User: My target is a C-type lectin domain-containing protein from Pomacea canaliculata: MKTQGVLVLLLVVTGLSEQQCPRSWTQRDESCYVVLDRVVTWLSAREFCEAVGGHLVEVESADENNFLLNMLKTHGVTGAWIGLEDIIEEGRFVWTTSQKEASFTNWSTGEPDDLQGQDCVWMTNTSPFTPGAWDDADCASYQVHAVCEQGLLEAY

My starting nanobody, numbered sequentially like the target, is: QVQLVESGGGLVQAGASLRLSCAASGSFSRNFVNVMGWYRQAPGKQRELVAAITIGKGRTNYADSVKGRFTISRDRAKNMVYLQMNSLKPEDTAVYYCNFEGIFGRIILDSWGQGTQVTVSS

Predicted starting complex, target first:
């Protein structure tokens, strides 16, 4: 008398969409980051980040700031542009992509700042600054590295 | 290359003031981060930061031991930095070195002055 066997078909679930960062970008949470491996002006950095599918990094928390500082240290760079600027209204710093005023800030201390003009913001990793503190500099003439940010991409 | 000329050191009594000056000459790019300041070294101790200032924006950093007593400033037109040292203590006795850093991404091109002795007697 043959016993009826129940064939258990194991289905391997394949084709799940995975979101990931582009090659050579570093993931944190839902964001991808890359350090530009050359010094540029802030204006050129913004254009480069947009050309590679991202934007200059927008720093929204102390935890994100610390993550970015660690990226700068790993790359051995003395600092990098972030996406904060007061180009439209002097003294009013906004994130250039989102157009939101910064709620989190990490400004360097110190005076005086006696220069006028358009200011753009970089995260420092060099003396005399506290590591990870921000400084403002001329958008068109100062040159440092930069950090680009973008969201996760679909992997197919 | 940047060359540094220091002045203003000497022997003073505790509680007195001194002003150190440092002149930078030579070529440096204003398109990169340029920092000047002073470090000091007492006998048998490591060289430590005293105060530093960025040439462009005038951002400052001070060692905790000198906050409120020392003030760093710069004259961008003359490529000078100054250290006003008030309420001097015997613990401030050291050789004070002027420093210049031209920072180009991963490259740091620094220059040092010859040092000037500051001696504070009790």
């Amino acid at each position: 008398m043959k016993t009826q066997g129940v064939l258990v078909l194991l289905l391997v679930v394949t084709g799940l969409s995975e979101q990931q960062c582009p090659r050579s970008w570093t993931q944190r949470d839902e964001s991808c980051y890359v350090v530009l491996d050359r010094v540029v002006t802030w204006l050129s950095a913004r254009e480069f980040c947009e050309a590679v599918g991202g934007h200059l990094v927008e720093v929204e928390s102390a935890d994100e700031n610390n993550f970015l500082l660690n990226m700068l240290k790993t790359h051995g760079v003395t600092g990098a542009w972030i996406g904060l600027e007061d180009i439209i209204e002097e003294g009013r710093f906004v994130w250039t992509t989102s157009q939101k005023e910064a709620s989190f800030t990490n400004w360097s201390t110190g005076e005086p700042d006696d220069l006028q003009g358009q200011d753009c913001v970089w995260m420092t990793n060099t003396s005399p600054f506290t590591p990870g503190a921000w400084d403002d500099a001329d958008c068109a003439s100062y040159q440092v590295h930069a950090v680009c940010e973008q969201g996760l991409l679909e992997a197919y | 290359q940047v060359q540094l000329v220091e002045s203003g050191g000497g022997l003073v009594q505790a509680g007195a003031s001194l002003r150190l000056s440092c002149a930078a000459s030579g070529s440096f790019s204003r398109n990169f981060v340029n920092v000047m300041g002073w470090y000091r070294q007492a006998p048998g101790k490591q060289r430590e930061l005293v105060a530093a200032i960025t040439i462009g924006k005038g951002r400052t950093n001070y060692a905790d031991s000198v906050k409120g007593r020392f003030t760093i400033s710069r004259d961008r037109a003359k490529n000078m930095v100054y250290l006003q040292m008030n309420s001097l203590k015997p613990e401030d006795t050291a050789v004070y070195y002027c420093n210049f850093e031209g920072i180009f991404g991963r490259i740091i091109l620094d220059s040092w002055g010859q040092g000037t002795q500051v001696t504070v007697s009790s």

How does it sit?

Advisor: All structures and outcomes here are computed, not measured. The binder's CDR1 rests on target Trp122 and Pro128, while CDR2 covers Pro128 and Phe129 and pairs Lys57 and Arg59 with target aspartates. CDR3 lies along target residues 75 to 78.

User: Each replacement is in the binder, and its contacts are target residues. Phe104 grazes Val39. Would you estimate that phenylalanine 104 to leucine strengthens, weakens or preserves binding?

Advisor: Weakens, by this estimate. No reliable pose emerges, which losing so faint a contact hardly explains.

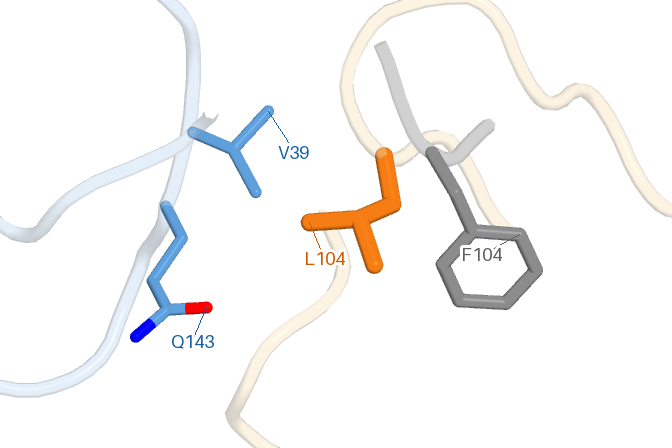
Phenylalanine 104 to leucine near target Val39 and Gln143, with the old side chain gray, the new orange and target residues blue. Throughout, dashed lines are the polar contacts of just the one model drawn; the text follows the consensus of the predictions, so the two can differ.

User: Arg30 brushes Tyr142. Arg106 salt-bridges Asp37, hydrogen-bonds to the His75 backbone and touches Gly76 and Val77. How does arginine 30 to isoleucine with arginine 106 to tyrosine fare?

Advisor: It is predicted to fare worse, with uncertain placement. Losing the salt bridge may matter, though either replacement could be responsible.

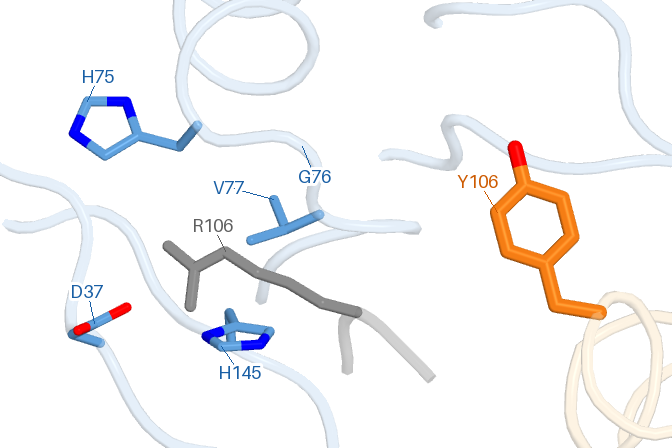
Arginine 106 to tyrosine, overlaid on the earlier pose near target Asp37 and His75.

User: Val33 lies against Trp122. Valine 33 to leucine: keep or toss?

Advisor: Keep; predicted binding improves, making this the working design. Leu33 still meets Trp122, but the pose shifts, perhaps to accommodate its length. Binder Lys57 trades Asp119 and Ala137 for Gln118 and Asp135.

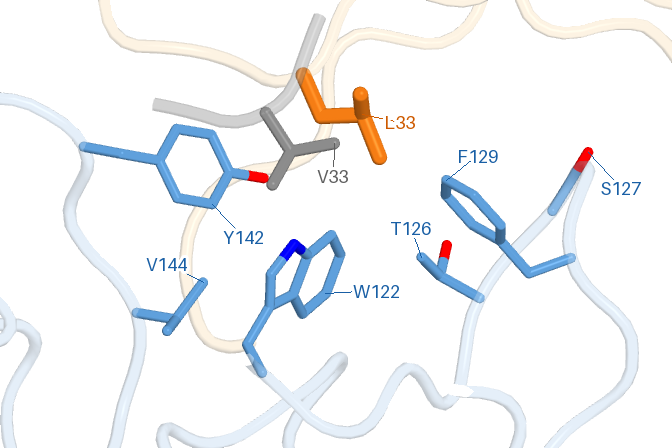
Valine 33 to leucine beside target Trp122.

User: Arg59 now salt-bridges Glu111 and Asp113 and bonds to the Gly110 backbone. Is predicted binding lower or higher after arginine 59 to alanine?

Advisor: Much lower. Alanine barely reaches Glu111. This acidic loop appears to want a long, positive side chain.

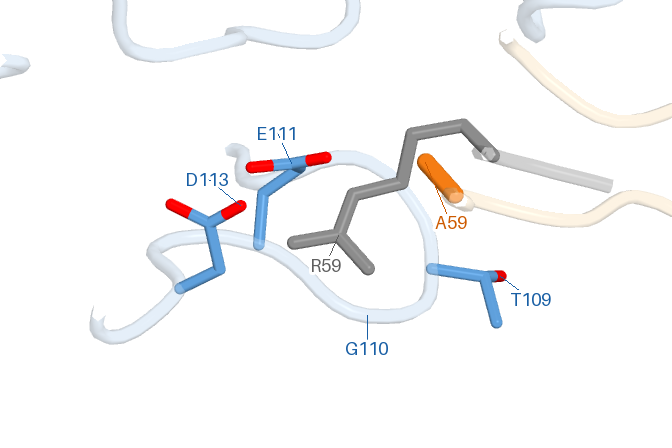
Arginine 59 to alanine near target Glu111 and Asp113.

User: Val35 contacts Pro128, and Gly105's backbone hydrogen-bonds to Thr78. What is your estimate for valine 35 to phenylalanine with glycine 105 to tryptophan?

Advisor: Binding weakens greatly, by this estimate, and no dependable pose forms. Either ring could crowd a close approach to the target.

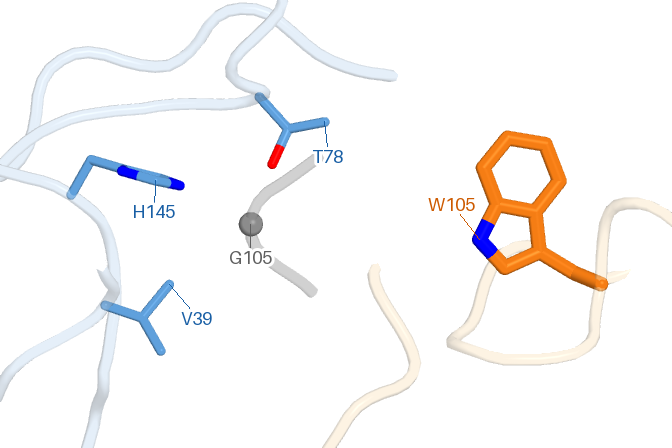
Glycine 105 to tryptophan, overlaid on the earlier pose near target Thr78.

User: Ala52 touches Pro128, and Arg106 pairs with Asp37. How does alanine 52 to valine with arginine 106 to tryptophan compare?

Advisor: It fares far worse in the prediction. Val52 only skims Ser127 and Pro128. Trp106 keeps the His75 bond and adds contact with His145, but cannot form the salt bridge, a plausible cost.

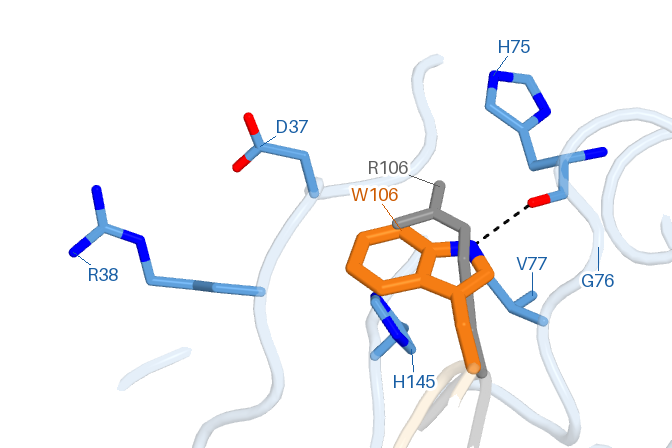
Arginine 106 to tryptophan near target Asp37, His75 and His145.

User: Val35 and Asn61 meet Pro128, the latter bonding to its backbone, and Arg106 holds Asp37. Valine 35 to isoleucine, asparagine 61 to tyrosine and arginine 106 to tryptophan: keep or toss?

Advisor: Toss; predicted binding worsens sharply, leaving no trustworthy pose. Lost charge or added bulk could be responsible.

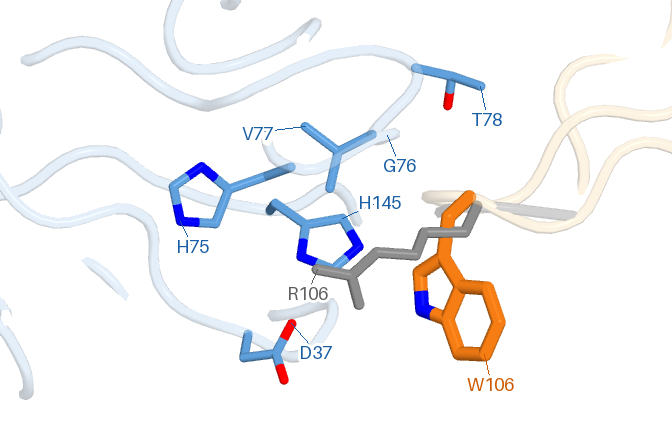
Arginine 106 to tryptophan, overlaid on the earlier pose near target Asp37 and Val77.

User: Leu33 contacts Trp122, and Thr54 contacts Pro128 and Phe129. Is expected binding lower or higher after leucine 33 to phenylalanine with threonine 54 to alanine?

Advisor: Far lower, and the placement is unreliable. Alanine may cover Phe129 too thinly, but its effect isn't isolated.

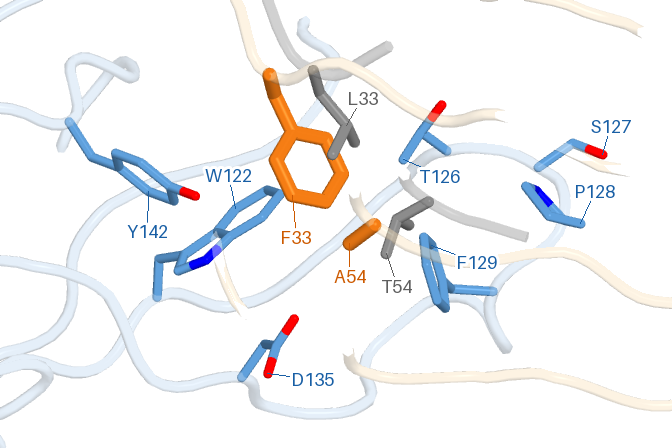
Leucine 33 to phenylalanine and threonine 54 to alanine near target Trp122 and Phe129.

User: Thr54 sits on Pro128 and Phe129, and Arg59 pairs with Glu111 and Asp113. Does threonine 54 to tryptophan with arginine 59 to tyrosine strengthen, weaken or preserve binding?

Advisor: It weakens greatly, by this estimate, without a settled pose. That fits a need for charge at 59, though tryptophan may also be oversized.

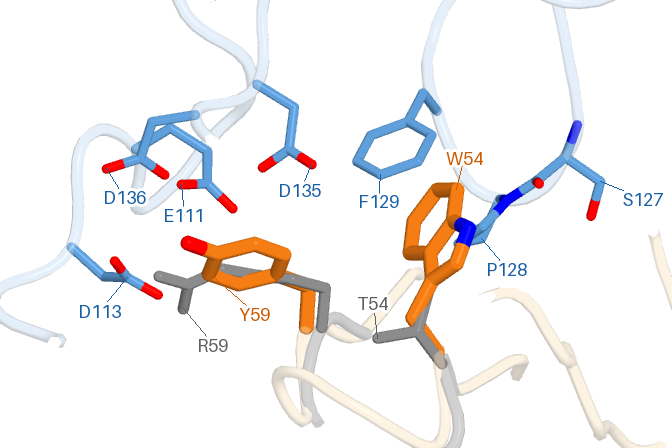
Threonine 54 to tryptophan and arginine 59 to tyrosine, overlaid on the earlier pose near target Phe129 and Asp113.

User: Leu33 touches Trp122, Glu101 hydrogen-bonds to Ser127, and Arg106 bridges to Asp37. How does leucine 33 to tyrosine, glutamate 101 to histidine and arginine 106 to leucine fare?

Advisor: Far worse, as modelled, with no convincing pose. Losing Arg106 is again a suspect, but the three effects can't be separated.

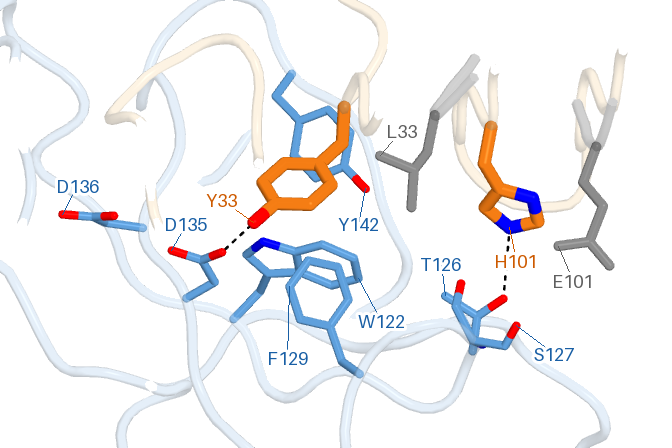
Leucine 33 to tyrosine and glutamate 101 to histidine near target Trp122 and Ser127.

User: Glu101 bonds to Ser127, and Ile103 lies on Thr78 and Thr126. Glutamate 101 to glutamine with isoleucine 103 to phenylalanine: keep or toss?

Advisor: Keep; predicted binding improves, so this becomes the working design. Gln101 only brushes Ser127 and Pro128, Phe103 retains both threonines, and binder Val35 moves from Pro128 to Phe129. The broader ring may pack better, or shedding a negative charge may suit this acidic target.

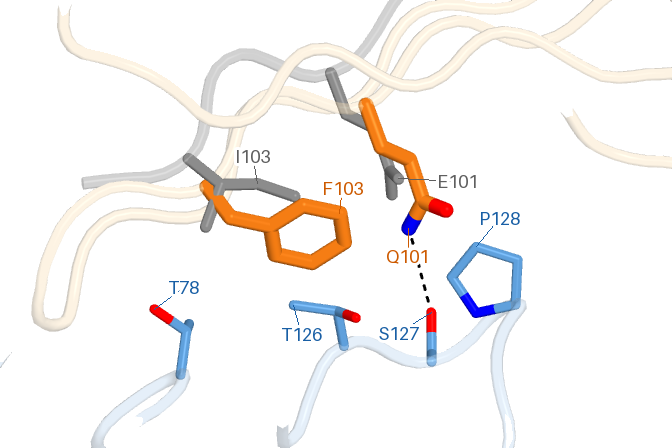
Glutamate 101 to glutamine and isoleucine 103 to phenylalanine near target Thr78, Thr126 and Ser127.

User: Val35 now meets Phe129, and Arg106 still holds Asp37. Is predicted binding lower or higher after valine 35 to leucine with arginine 106 to glutamate?

Advisor: Much lower, with no credible pose. Asp37 probably repels the glutamate, although leucine may contribute.

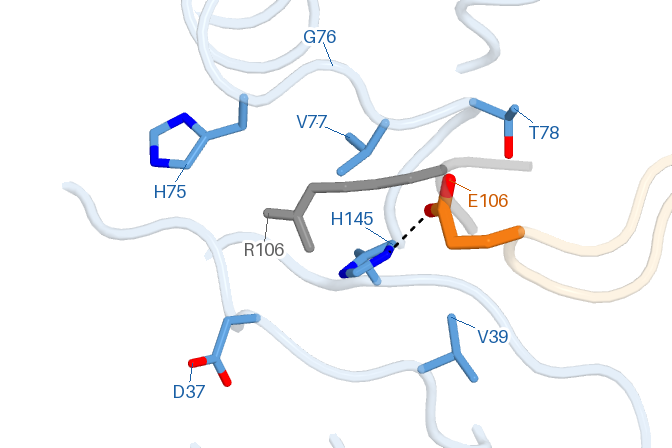
Arginine 106 to glutamate near target Asp37 and His75.

User: Val35 touches Phe129, and Phe104 rests on Val39. What is your estimate for valine 35 to isoleucine with phenylalanine 104 to leucine?

Advisor: Binding weakens greatly, by this estimate. Ile35 reaches both Pro128 and Phe129, but Leu104 leaves Val39 and merely grazes Thr78 and Gln143. Leu104 also did worse alone, making it the likelier cause.

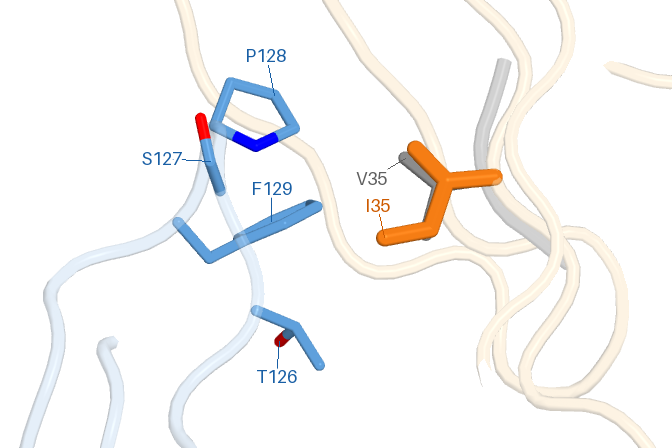
Valine 35 to isoleucine near target Pro128 and Phe129.

User: Leu33 contacts Trp122 and Thr126, Val35 contacts Phe129, and Gly56 has no steady partner. How does leucine 33 to tyrosine, valine 35 to isoleucine and glycine 56 to aspartate fare?

Advisor: It is predicted to fare better and becomes the working design. Tyr33 keeps both contacts and adds a hydrogen bond to Asp135, Ile35 spans Pro128 and Phe129, and Asp56 skims Asp114 and Gln118. The new bond and fuller packing may help. Tyr33 and Ile35 both appeared in poorer mutants, so accompanying replacements seem to matter.

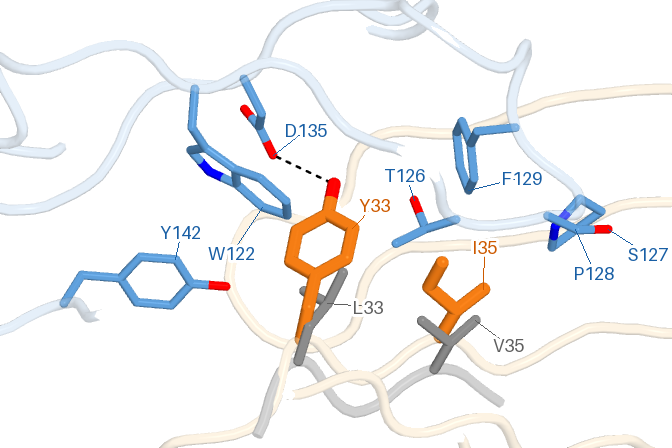
Leucine 33 to tyrosine and valine 35 to isoleucine near target Trp122, Phe129 and Asp135.

User: Asn31 brushes Tyr142, Tyr33 bonds to Asp135, and Phe103 covers Thr78 and Thr126. Asparagine 31 to tryptophan, tyrosine 33 to tryptophan and phenylalanine 103 to threonine: keep or toss?

Advisor: Toss; predicted binding worsens greatly, and the pose is uncertain. Losing the tyrosine hydroxyl, shrinking 103 or crowding CDR1 could each contribute.

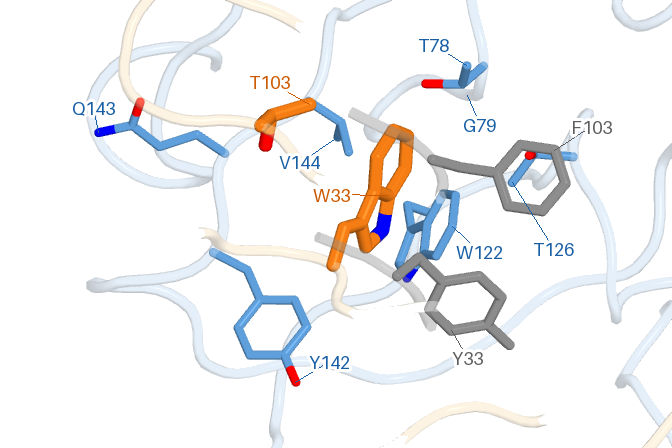
Tyrosine 33 to tryptophan and phenylalanine 103 to threonine near target Trp122 and Thr78.

User: Ile53 barely meets Phe129, and Arg106 engages Asp37, His75 and Val77. Is expected binding lower or higher after isoleucine 53 to valine with arginine 106 to aspartate?

Advisor: Far lower. Val53 has no steady contact, and Asp106 exchanges all three partners for a hydrogen bond to His145. Reversing the charge beside Asp37 is the likelier problem.

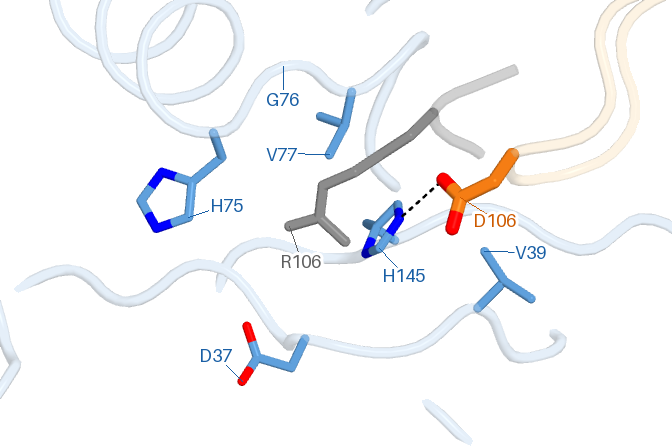
Arginine 106 to aspartate near target Asp37 and His145.

User: Phe28 has no steady partner, while Asn61 bonds to the Pro128 backbone and touches Phe129. Does phenylalanine 28 to isoleucine with asparagine 61 to valine strengthen, weaken or preserve binding?

Advisor: Strengthens, by this estimate, so both are carried forward. Ile28 makes no steady contact either, and Val61 loses the bond but stays on Phe129. A nonpolar neighbor may suit that ring, though the contacts don't clearly explain the gain.

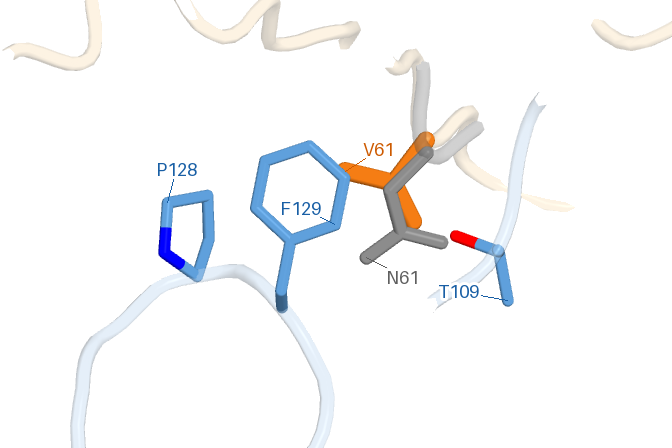
Asparagine 61 to valine near target Pro128 and Phe129.

User: Which design is best overall?

Advisor: That last mutant, predicted to bind far better than the start: QVQLVESGGGLVQAGASLRLSCAASGSISRNFYNIMGWYRQAPGKQRELVAAITIDKGRTVYADSVKGRFTISRDRAKNMVYLQMNSLKPEDTAVYYCNFQGFFGRIILDSWGQGTQVTVSS

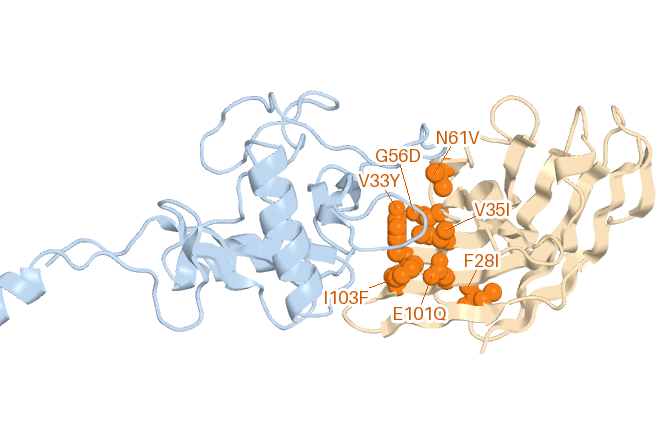
The final complex, with the target pale blue, the binder pale orange and side chains differing from the start as orange spheres.

User: What does this target want from a binder?

Advisor: The predictions favor positive side chains facing its acidic patches: binder Lys57 and Arg59 at target Asp135, framework Arg74 and Arg76 at Asp113 and Asp114, and Arg106 at Asp37. They favor compact residues around target Pro128 and Phe129, namely binder Ile35, Ala52, Thr54 and Val61.

Rings suit binder Tyr33, which meets Trp122 and Asp135, Phe103 on the two threonines, and Phe104 on Val39. Binder Gly105 supplies backbone bonds to target Thr78, and Gln101 bonds to Ser127.

The predictions argue against removing Arg59 or putting leucine at 104. They also disfavor replacing Arg106 or placing large rings at 35, 54, 61 or 105, although those changes only appear alongside others.